Side-chain requirements of a minibinder against a Bradymonadales dioxygenase-domain protein

A tryptophan on a helix near the amino terminus was the most distinctive residue of the site, presenting a broad indole ring between a leucine-rich surface and a group of loops bearing aromatic side chains. It belonged to the target, an intradiol ring-cleavage dioxygenases domain-containing protein from Bradymonadales. All structures and binding outcomes described here were predicted by computation, and none was measured in an assay.

Target sequence: MSDHPDSRRRFLKWLGLAPGALLLLEAGCADSASNGASRDASSGDTSAGDTGADTSSPDASPSDTGAPDTALADAGADAGACEPTGSDVEGPFHLDGAPQRTVLADADEPGERIVIEGTVLGPDCRTPVAQANLDVWHADVEGNYHDDRTEYRLRGQVQTDAQGRYRFETIMPGRYPLGGSTRPAHIHFIVTKPGFVPLTTQLYFAGDPFLSPNDPCGSGCNSGDPTLIIDLEPGQGDISQQGRFDIVLRRS

Starting minibinder, 87 residues: MKGLSKKELKEEFAEYMKEAFKKMPEEELKKLRDKFFAGEMDEEGQKLLRAAIAEMIKDPKGREVYEKALDNLTEIEYKQLIMEGFV

This is the structural model for those sequences.
């Protein structure tokens, strides 16, 4: 089945043009683009440049203070304070309509197989958020996104269970160039649940050489935020690596 | 412009977008790039992107590449090629 008529329509709409506007663009719409745009220095400047190389906690280690009561230990909160998961930009490649599923990469998808799991929590970092929806997408091993509205390659929606838990299997995303450098590997998330502020964000992996301050996305992205960076550990069986990404939402 | 493979069409489209972006004022290009990566193509971002495409199609070959792209490429393929043009 050809998707080209729908793709043409969506592209023209994305440009702000009416359906069938092919000739309109040829009629020389805004012809005021001036010559000689100088190339900006790449937008890979340091992100959020306040606290230089310091990682302000949180770190990944759970911390017990002398009264380890409560969901702090259970919620996976790290050594510091409970803090909501940081946001990040959506980017241009989200597609609506991805299927509900927990395996995003077909068996023949090139790349290293990984599992991401975690718990979605309310702002107290303790209370699980059941039936939250995670809309997940990422680039293939070569850094390319796919417009496959029949198979939704490397895209899916995952829901949390009664204990706020989610799990999905995919491949390690490839990196893609930007501004003369390279973006770190990342997975996009949109996390929603009625009663909570929707979270649009990106997940990153510790040790990636292109994390902030080397991320060419600059201040538009948030790859220096510790709440968005996880460690990967060896997986089992066909899974090369696994990681835990707990997500703390804000209440509306 | 018979005979362009899909791969060749993609390469030509990205090259034309890159050249069009080089002609944009630096401040406008930065604004377009920021809106593109935020996923927030509002009217101003659309206007800037249409201006780059208008520059591309001043060349008759660029016009043919654009018209073939409308017939042969998907929405994500367009967006990915536009992204490559920022490089």
């Amino acid at each position: 089945m050809s998707d080209h008529p729908d793709s043409r329509r969506r592209f023209l709409k994305w440009l702000g043009l009416a359906p069938g506007a092919l000739l309109l663009l040829e009629a020389g719409c805004a012809d005021s683009a001036s010559n000689g745009a100088s190339r900006d220095a790449s937008s890979g400047d340091t992100s959020a440049g306040d606290t230089g190389a310091d990682t302000s906690s949180p770190d990944a280690s759970p911390s017990d203070t002398g009264a380890p009561d409560t969901a702090l230990a259970d919620a996976g909160a790290d050594a510091g304070a409970c803090e909501p998961t940081g946001s990040d930009v959506e980017g241009p490649f989200h597609l609506d309509g991805a299927p509900q599923r927990t395996v995003l990469a077909d068996a023949d998808e090139p790349g290293e197989r990984i599992v991401i799991e975690g718990t979605v929590l309310g702002p107290d970092c303790r209370t699980p958020v059941a039936q939250a929806n995670l809309d997940v997408w990422h680039a293939d091993v070569e850094g390319n996104y796919h417009d496959d509205r029949t198979e939704y390659r490397l895209r899916g929606q995952v829901q949390t269970d009664a204990q706020g838990r989610y799990r999905f299997e995919t491949i390690m995303p490839g990196r893609y160039p930007l501004g003369g450098s390279t973006r770190p590997a990342h997975i996009h998330f949109i996390v929603t649940k009625p009663g909570f502020v929707p979270l649009t964000t990106q997940l990153y992996f510790a040790g990636d050489p292109f994390l902030s301050p080397n991320d060419p996305c600059g201040s538009g992205c948030n790859s220096g935020d510790p709440t968005l960076i996880i460690d990967l550990e060896p997986g089992q069986g066909d899974i090369s690596q696994q990681g835990r990404f707990d997500i703390v939402l804000r209440r509306s | 412009m018979k005979g362009l493979s899909k791969k060749e069409l993609k390469e030509e489209f990205a090259e034309y977008m890159k050249e069009a972006f080089k002609k944009m004022p630096e401040e406008e290009l930065k604004k377009l790039r920021d809106k593109f990566f935020a996923g927030e193509m509002d009217e101003e971002g659309q206007k800037l992107l249409r201006a780059a495409i208008a520059e591309m199609i001043k060349d008759p070959k660029g016009r043919e590449v654009y018209e073939k792209a409308l017939d042969n490429l998907t929405e994500i393929e367009y967006k990915q090629l536009i992204m490559e043009g920022f490089v």

In the starting model, that tryptophan, Trp14, was surrounded by binder residues Phe36, Met41, Leu49, Lys79 and Ile82. The binder's third and fourth helices lay against target Leu15, Leu22 and Leu25, while its fifth helix met the target loops carrying Phe93 and Tyr145. Each mutant was made from the best design at that point, termed the current lead, and compared with it.

The first mutant, with isoleucine in place of binder Ala51, ranked about level with the starting design. Neither side chain made a lasting contact with the target from this point on the third helix. The binder shifted, but the added hydrophobic bulk found no partner, and the edit was not kept.

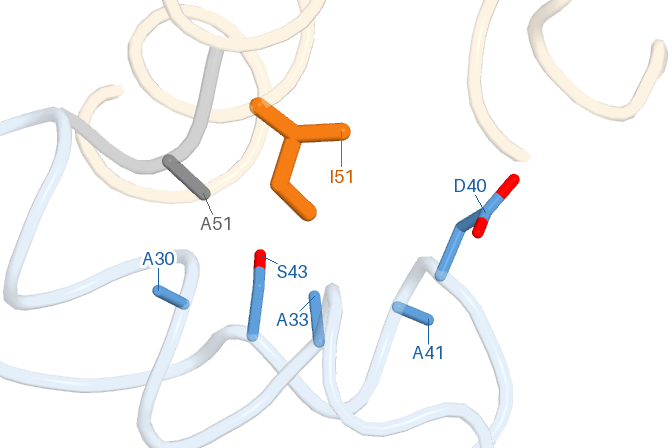
Isoleucine (orange) in place of binder Ala51 (gray), with target residues in blue, including Ala30, Ala33 and Asp40. The close-ups each come from a single predicted structure, whose polar contacts are dashed; the text goes by what most predictions agree on, which may be fewer bonds.

Glycine in place of binder Pro25 was predicted to leave binding essentially unchanged. This loop position had no persistent target contact with either rigid proline or flexible glycine. Elsewhere, binder Thr74 gained a hydrogen bond to target Asp147, but the starting design remained the current lead.

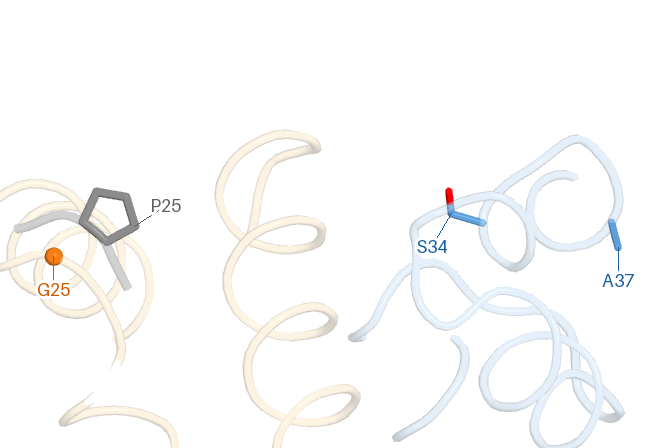
Glycine in place of binder Pro25, with target Ser34 and Ala37.

A mutant with glycine in place of binder Lys79 scored far below the current lead. From the fifth helix, lysine had rested against target Trp14, Pro92 and Phe93 and donated a hydrogen bond to the Pro92 backbone, whereas glycine only grazed Phe93. The binder moved, bringing its Tyr78 to target Leu17, but its Arg50 lost a hydrogen bond to target Leu15 and its Leu70 left target Phe11. The long lysine chain had probably served as a bridge between the target's helix and loop.

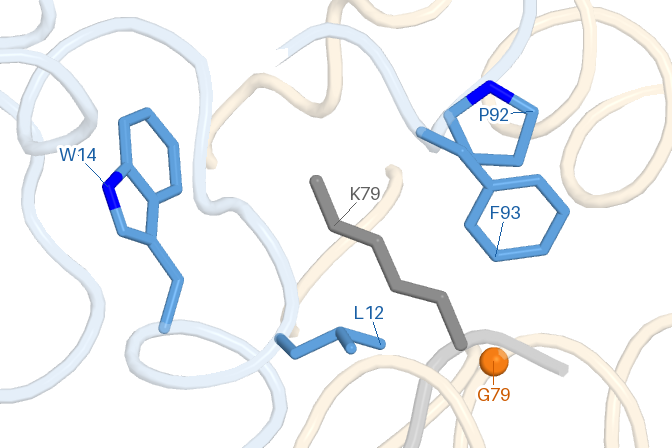
Glycine in place of binder Lys79, with target Trp14, Pro92 and Phe93.

Arginine in place of binder Thr74 was expected to reduce affinity greatly. Threonine, in the loop before the fifth helix, had sat against target Asp147, and the mutant could not be placed reliably on the target. Although arginine can pair with aspartate, it may have been too large here, or the turn may have depended on threonine.

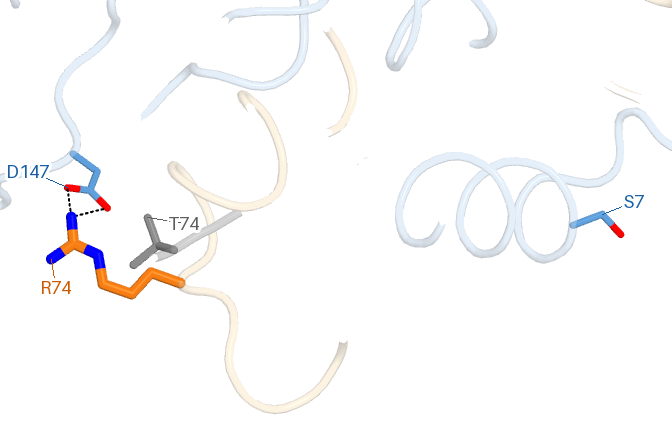
Arginine in place of binder Thr74, with target Ser7 and Asp147.

With valine in place of binder Ala54, the ranking hardly moved. Alanine on the third helix had brushed target Cys29 and Ala30, and valine made similarly faint contact with target Leu25, Gly28 and Cys29. The extra methyl groups produced no firm packing, and alanine was retained.

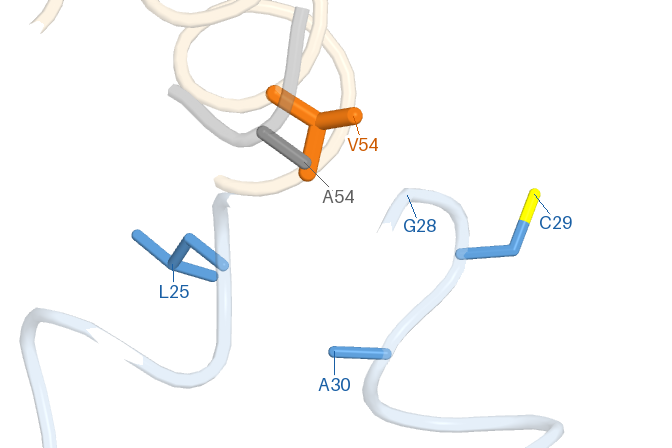
Valine in place of binder Ala54, with target Leu25, Gly28, Cys29 and Ala30.

Aspartate in place of binder Gln46 was predicted to diminish binding. Glutamine on the third helix had hydrogen-bonded to the backbone of target Trp14 and lain against Leu15 and Gly16. Aspartate held none of these contacts, plausibly because its side chain is shorter and lacks a hydrogen-bond donor. In the shifted complex, binder Tyr78 reached target Trp14 and Leu15, while binder Glu75 lost its backbone hydrogen bond to target Asp147.

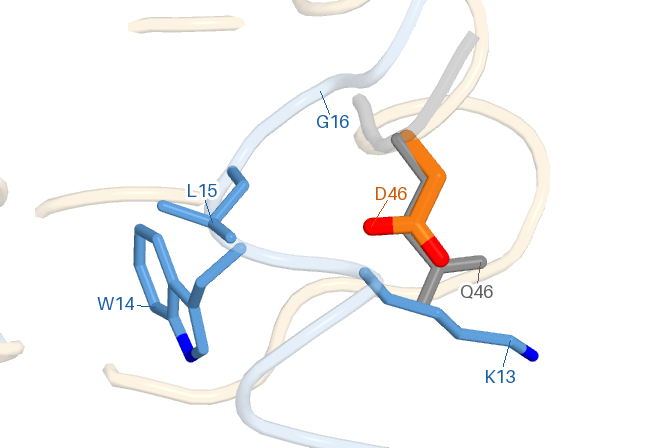
Aspartate in place of binder Gln46, with target Trp14, Leu15 and Gly16.

The mutant carrying phenylalanine in place of binder Glu75 scored on a par with the current lead. Glutamate, at the start of the fifth helix, had formed salt bridges with target Arg10 and Arg149 but lay close to the like charge of Asp147. Phenylalanine instead settled against target Ser7, Arg10, Phe11 and Trp14, with a backbone hydrogen bond to Ser7, while the repositioned binder lost some packing against target leucines. Gains and losses apparently cancelled, and the edit was set aside.

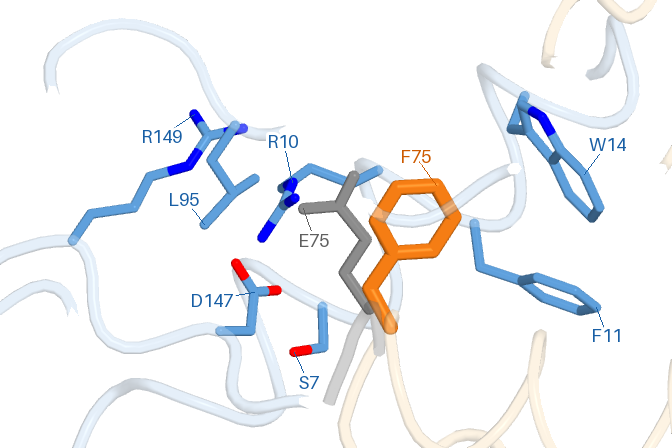
Phenylalanine in place of binder Glu75, with target Ser7, Arg10, Phe11, Trp14 and Arg149.

Glycine in place of binder Ala51 made no appreciable difference to predicted affinity. The position still had no regular partner on the target, although a shift separated binder Arg63 from target Glu26 and binder Tyr66 from target Leu22. With both larger and smaller residues tolerated, side-chain size seemed unimportant here.

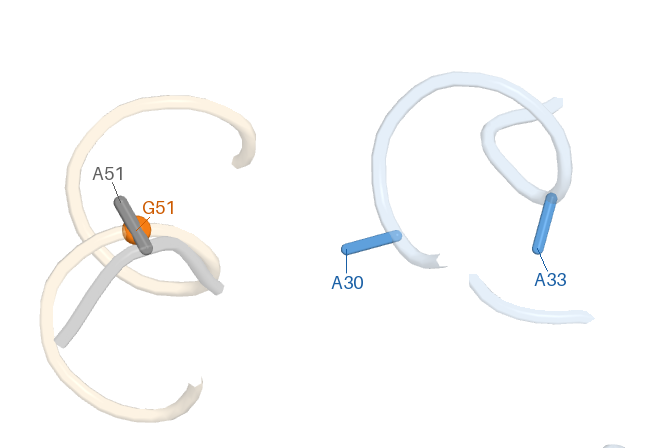
Glycine in place of binder Ala51, with target Ala30 and Ala33.

With tyrosine in place of binder Lys79, the design ranked far lower. No dependable bound arrangement emerged to compare with the lysine's contacts to target Trp14, Pro92 and Phe93. Together with the glycine mutant, this suggested that bulk alone was insufficient, and that the space suited a slender, flexible chain ending in a hydrogen-bond donor.

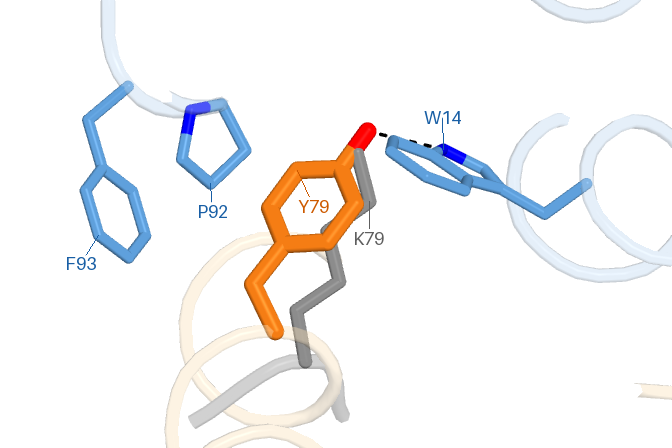
Tyrosine in place of binder Lys79, with target Trp14, Pro92 and Phe93.

Leucine in place of binder Gln80 was expected neither to enhance nor to reduce affinity. Leucine preserved the fifth helix's contact with target Phe93 as the binder shifted, but gave up glutamine's hydrogen bonds to target Asn144 and the Tyr145 backbone. Those bonds may have offered little net benefit, as is common where water competes for polar groups. Glutamine stayed.

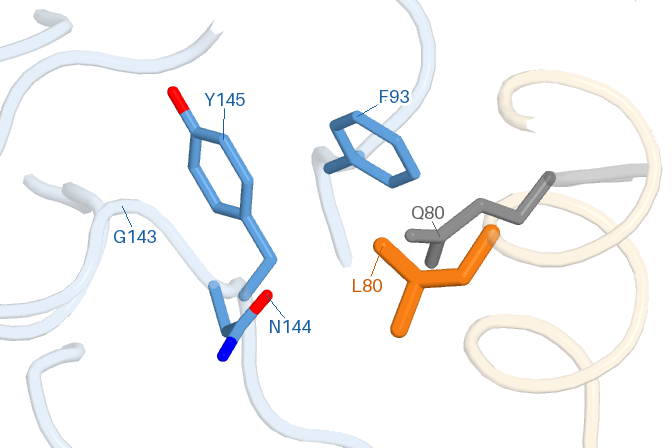
Leucine in place of binder Gln80, with target Phe93, Asn144 and Tyr145.

Valine in place of binder Phe37 was predicted to boost binding, and this mutant became the current lead. Phenylalanine on the second helix had touched target Leu178 and formed a main-chain hydrogen bond with target Gly91. Valine kept the Leu178 contact and added target Cys217. As the binder resettled, its Ala38 took over the Gly91 bond and met target Val89, and its Met83 reached target Pro92. The smaller hydrophobic side chain probably let the helix sit more snugly against these loops.

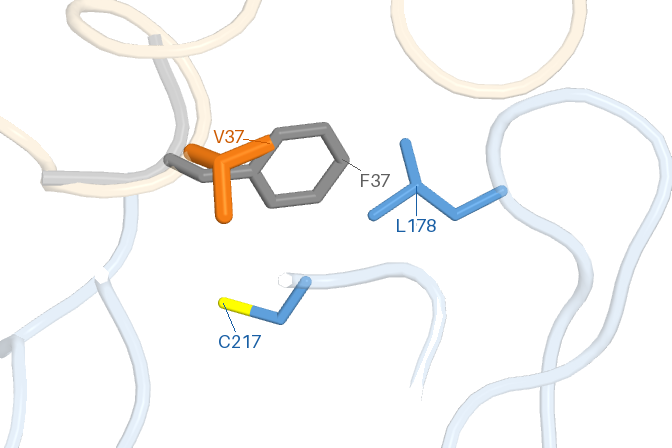
Valine in place of binder Phe37, with target Leu178 and Cys217 and the old binder superimposed on the new pose.

Tyrosine in place of binder Glu43 scored far below this new current lead. Glutamate on the third helix had made no sustained target contact, and the mutant yielded no trustworthy complex, so the contacts did not explain the result. An effect on the binder's own helix or surface charge was possible.

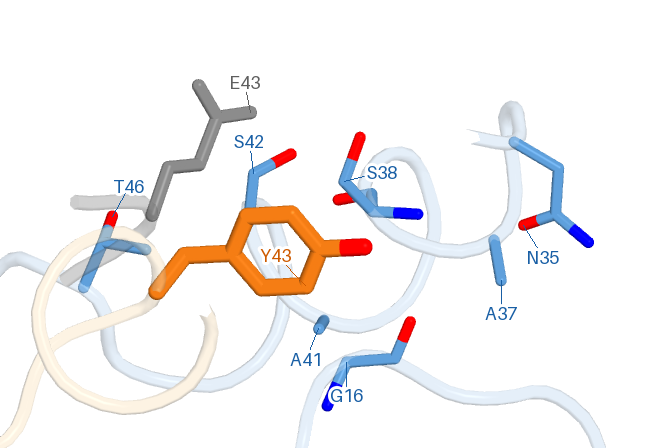
Tyrosine in place of binder Glu43, superimposed on the earlier design's pose, with target Gly16, Asn35, Ser38 and Ser42.

Isoleucine in place of binder Val87 ranked alongside the current lead and was not adopted. The terminal valine had only skimmed target Gly179. With isoleucine, the main chain hydrogen-bonded to that of target Gly180, and binder Ile53 met target Leu23, but the larger side chain itself gained no packing.

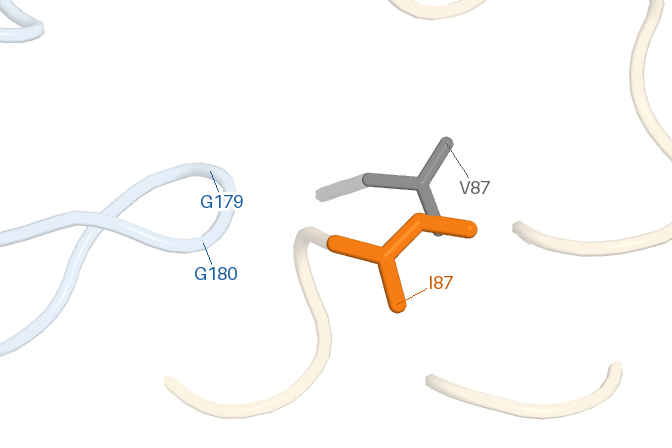
Isoleucine in place of binder Val87, with target Gly179 and Gly180.

Predicted binding was much the same with leucine in place of binder Arg63. This fourth-helix arginine had touched target Glu26 in the starting design but had no stable contact in the current lead, and neither did leucine. A shift brought binder Arg50 and Ile53 onto target Leu23 and bonded the backbones of binder Val87 and target Gly180, without evident advantage.

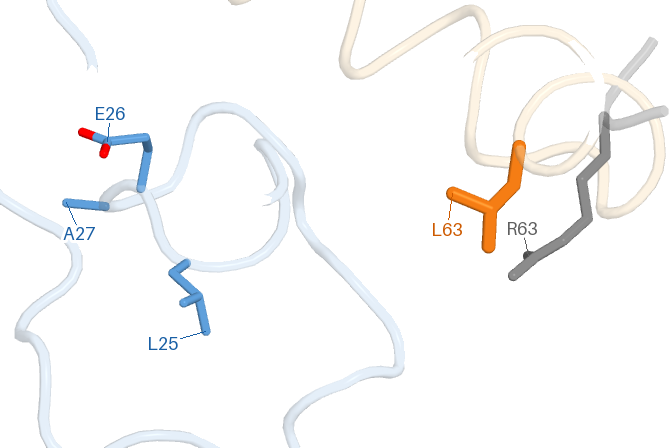
Leucine in place of binder Arg63, with target Leu25, Glu26 and Ala27.

Methionine in place of binder Arg63 also scored level with the current lead. Like the arginine it replaced, it did not engage the target consistently. Neither charge nor branching appeared to matter at this position, and arginine was kept.

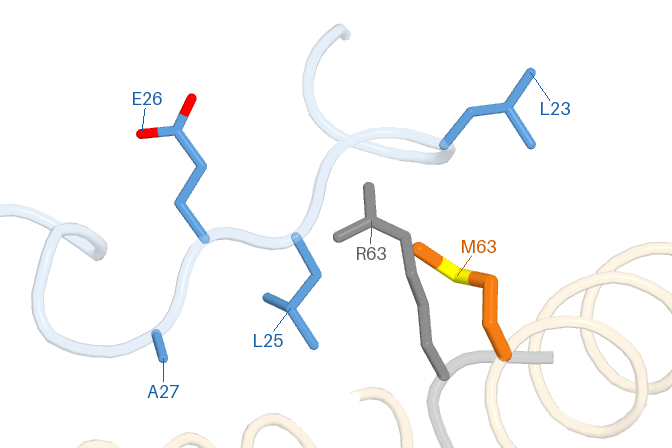
Methionine in place of binder Arg63, with target Leu23, Leu25 and Glu26.

Asparagine in place of binder Val87 was expected to enhance affinity, and it joined Val37 in the current lead. Where valine had scarcely reached target Gly179, asparagine lay against target Pro177 and Leu178 and hydrogen-bonded to the backbones of Leu178 and Gly179. A glycine-rich loop leaves its peptide groups accessible, which may explain why an amide helped where isoleucine had not. The binder also moved, so that its Phe13 gained and its Ile82 lost contact with target Phe11, while its Tyr78 bonded to the Phe11 backbone and met target Trp14.

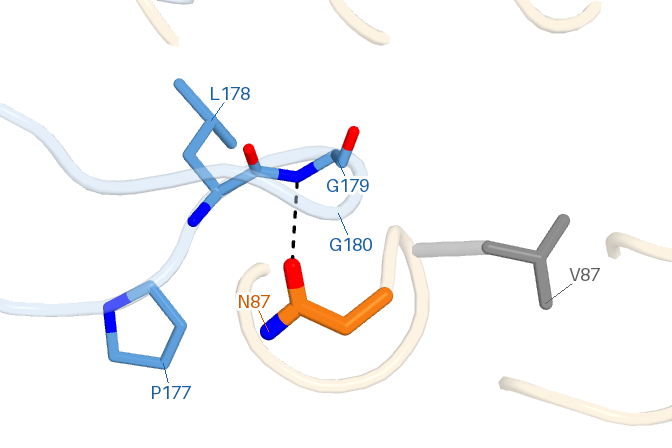
Asparagine in place of binder Val87, with target Pro177 to Gly180 and the old binder superimposed on the new pose.

The mutant with asparagine in place of binder Ile76 ranked far lower than the current lead. From the fifth helix, isoleucine had nestled among target Phe93, Leu95, Tyr145, His146 and Asp147. Asparagine retained only Phe93 and Asp147, adding a backbone hydrogen bond to the latter. The accompanying shift broke the salt bridge between binder Glu75 and target Arg149 and removed contacts to target Phe11. A polar amide was presumably a poor match for this largely hydrophobic pocket.

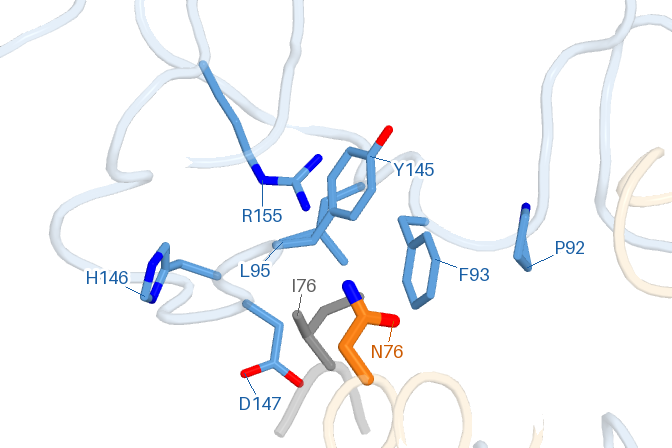
Asparagine in place of binder Ile76, with target Phe93, Leu95, Tyr145, His146 and Asp147.

Aspartate in place of binder Tyr78 was predicted to diminish binding. The fifth-helix tyrosine had leaned on target Phe11 and Trp14 and hydrogen-bonded to the Phe11 backbone. Aspartate touched target Phe11 and Leu12 but lost both that bond and Trp14. Contacts nearby were redistributed, with binder Glu75 and Ile82 replacing binder Phe13 against target Phe11. Exchanging an aromatic ring for a charge beside nonpolar residues was the likely cost.

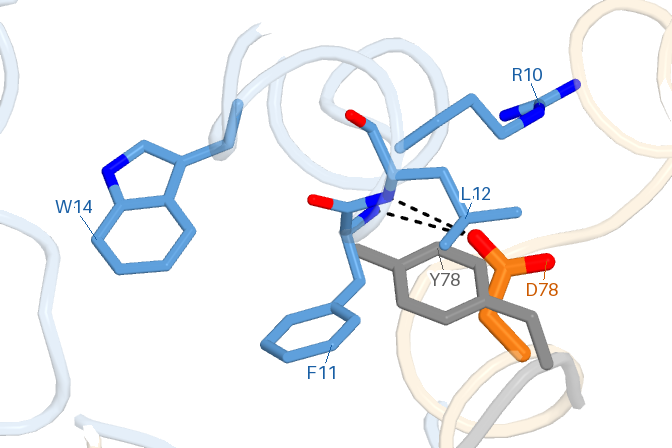
Aspartate in place of binder Tyr78, with target Phe11, Leu12 and Trp14.

The best design overall therefore carried valine in place of Phe37 and asparagine in place of Val87. It ranked far higher than the starting design, and its interface was predicted with confidence.

Final sequence: MKGLSKKELKEEFAEYMKEAFKKMPEEELKKLRDKFVAGEMDEEGQKLLRAAIAEMIKDPKGREVYEKALDNLTEIEYKQLIMEGFN

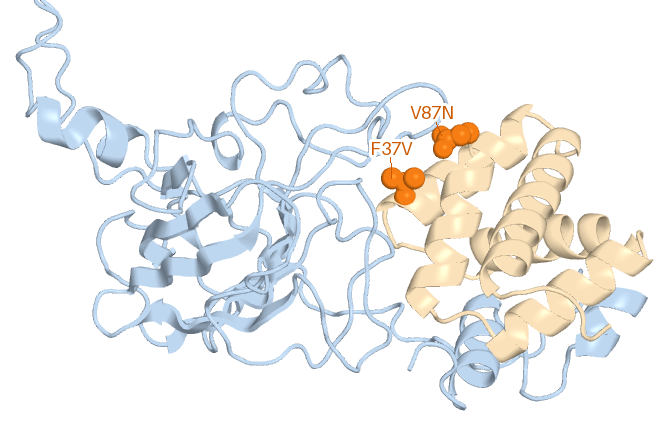
The final complex, with the target pale blue, the binder pale orange and the changed side chains, Val37 and Asn87, as orange spheres.

Taken together, the predictions favored a binder whose fifth helix spanned target Trp14 and the loops around target Phe93. On that helix they called for a branched hydrophobic residue at position 76, an aromatic residue such as tyrosine at 78, and a lysine at 79 able to lie along the rings and reach the target backbone. Elsewhere on the binder they favored a compact hydrophobic residue at 37, against target Leu178 and Cys217, and amides at 46 and 87 that could bond to accessible target backbone. Binder Phe36, Met41, Leu49 and Ile82 completed the enclosure of Trp14, although their contributions were not tested.

Binder positions 25, 51, 54, 63, 75 and 80 tolerated the substitutions tried, without predicted gain. The models argued against aspartate at 46 or 78, a polar residue at 76, and either removing the side chain or introducing a ring at 79. They also disfavored arginine at 74 and tyrosine at 43, so a position with little or no target contact could not be assumed free to change.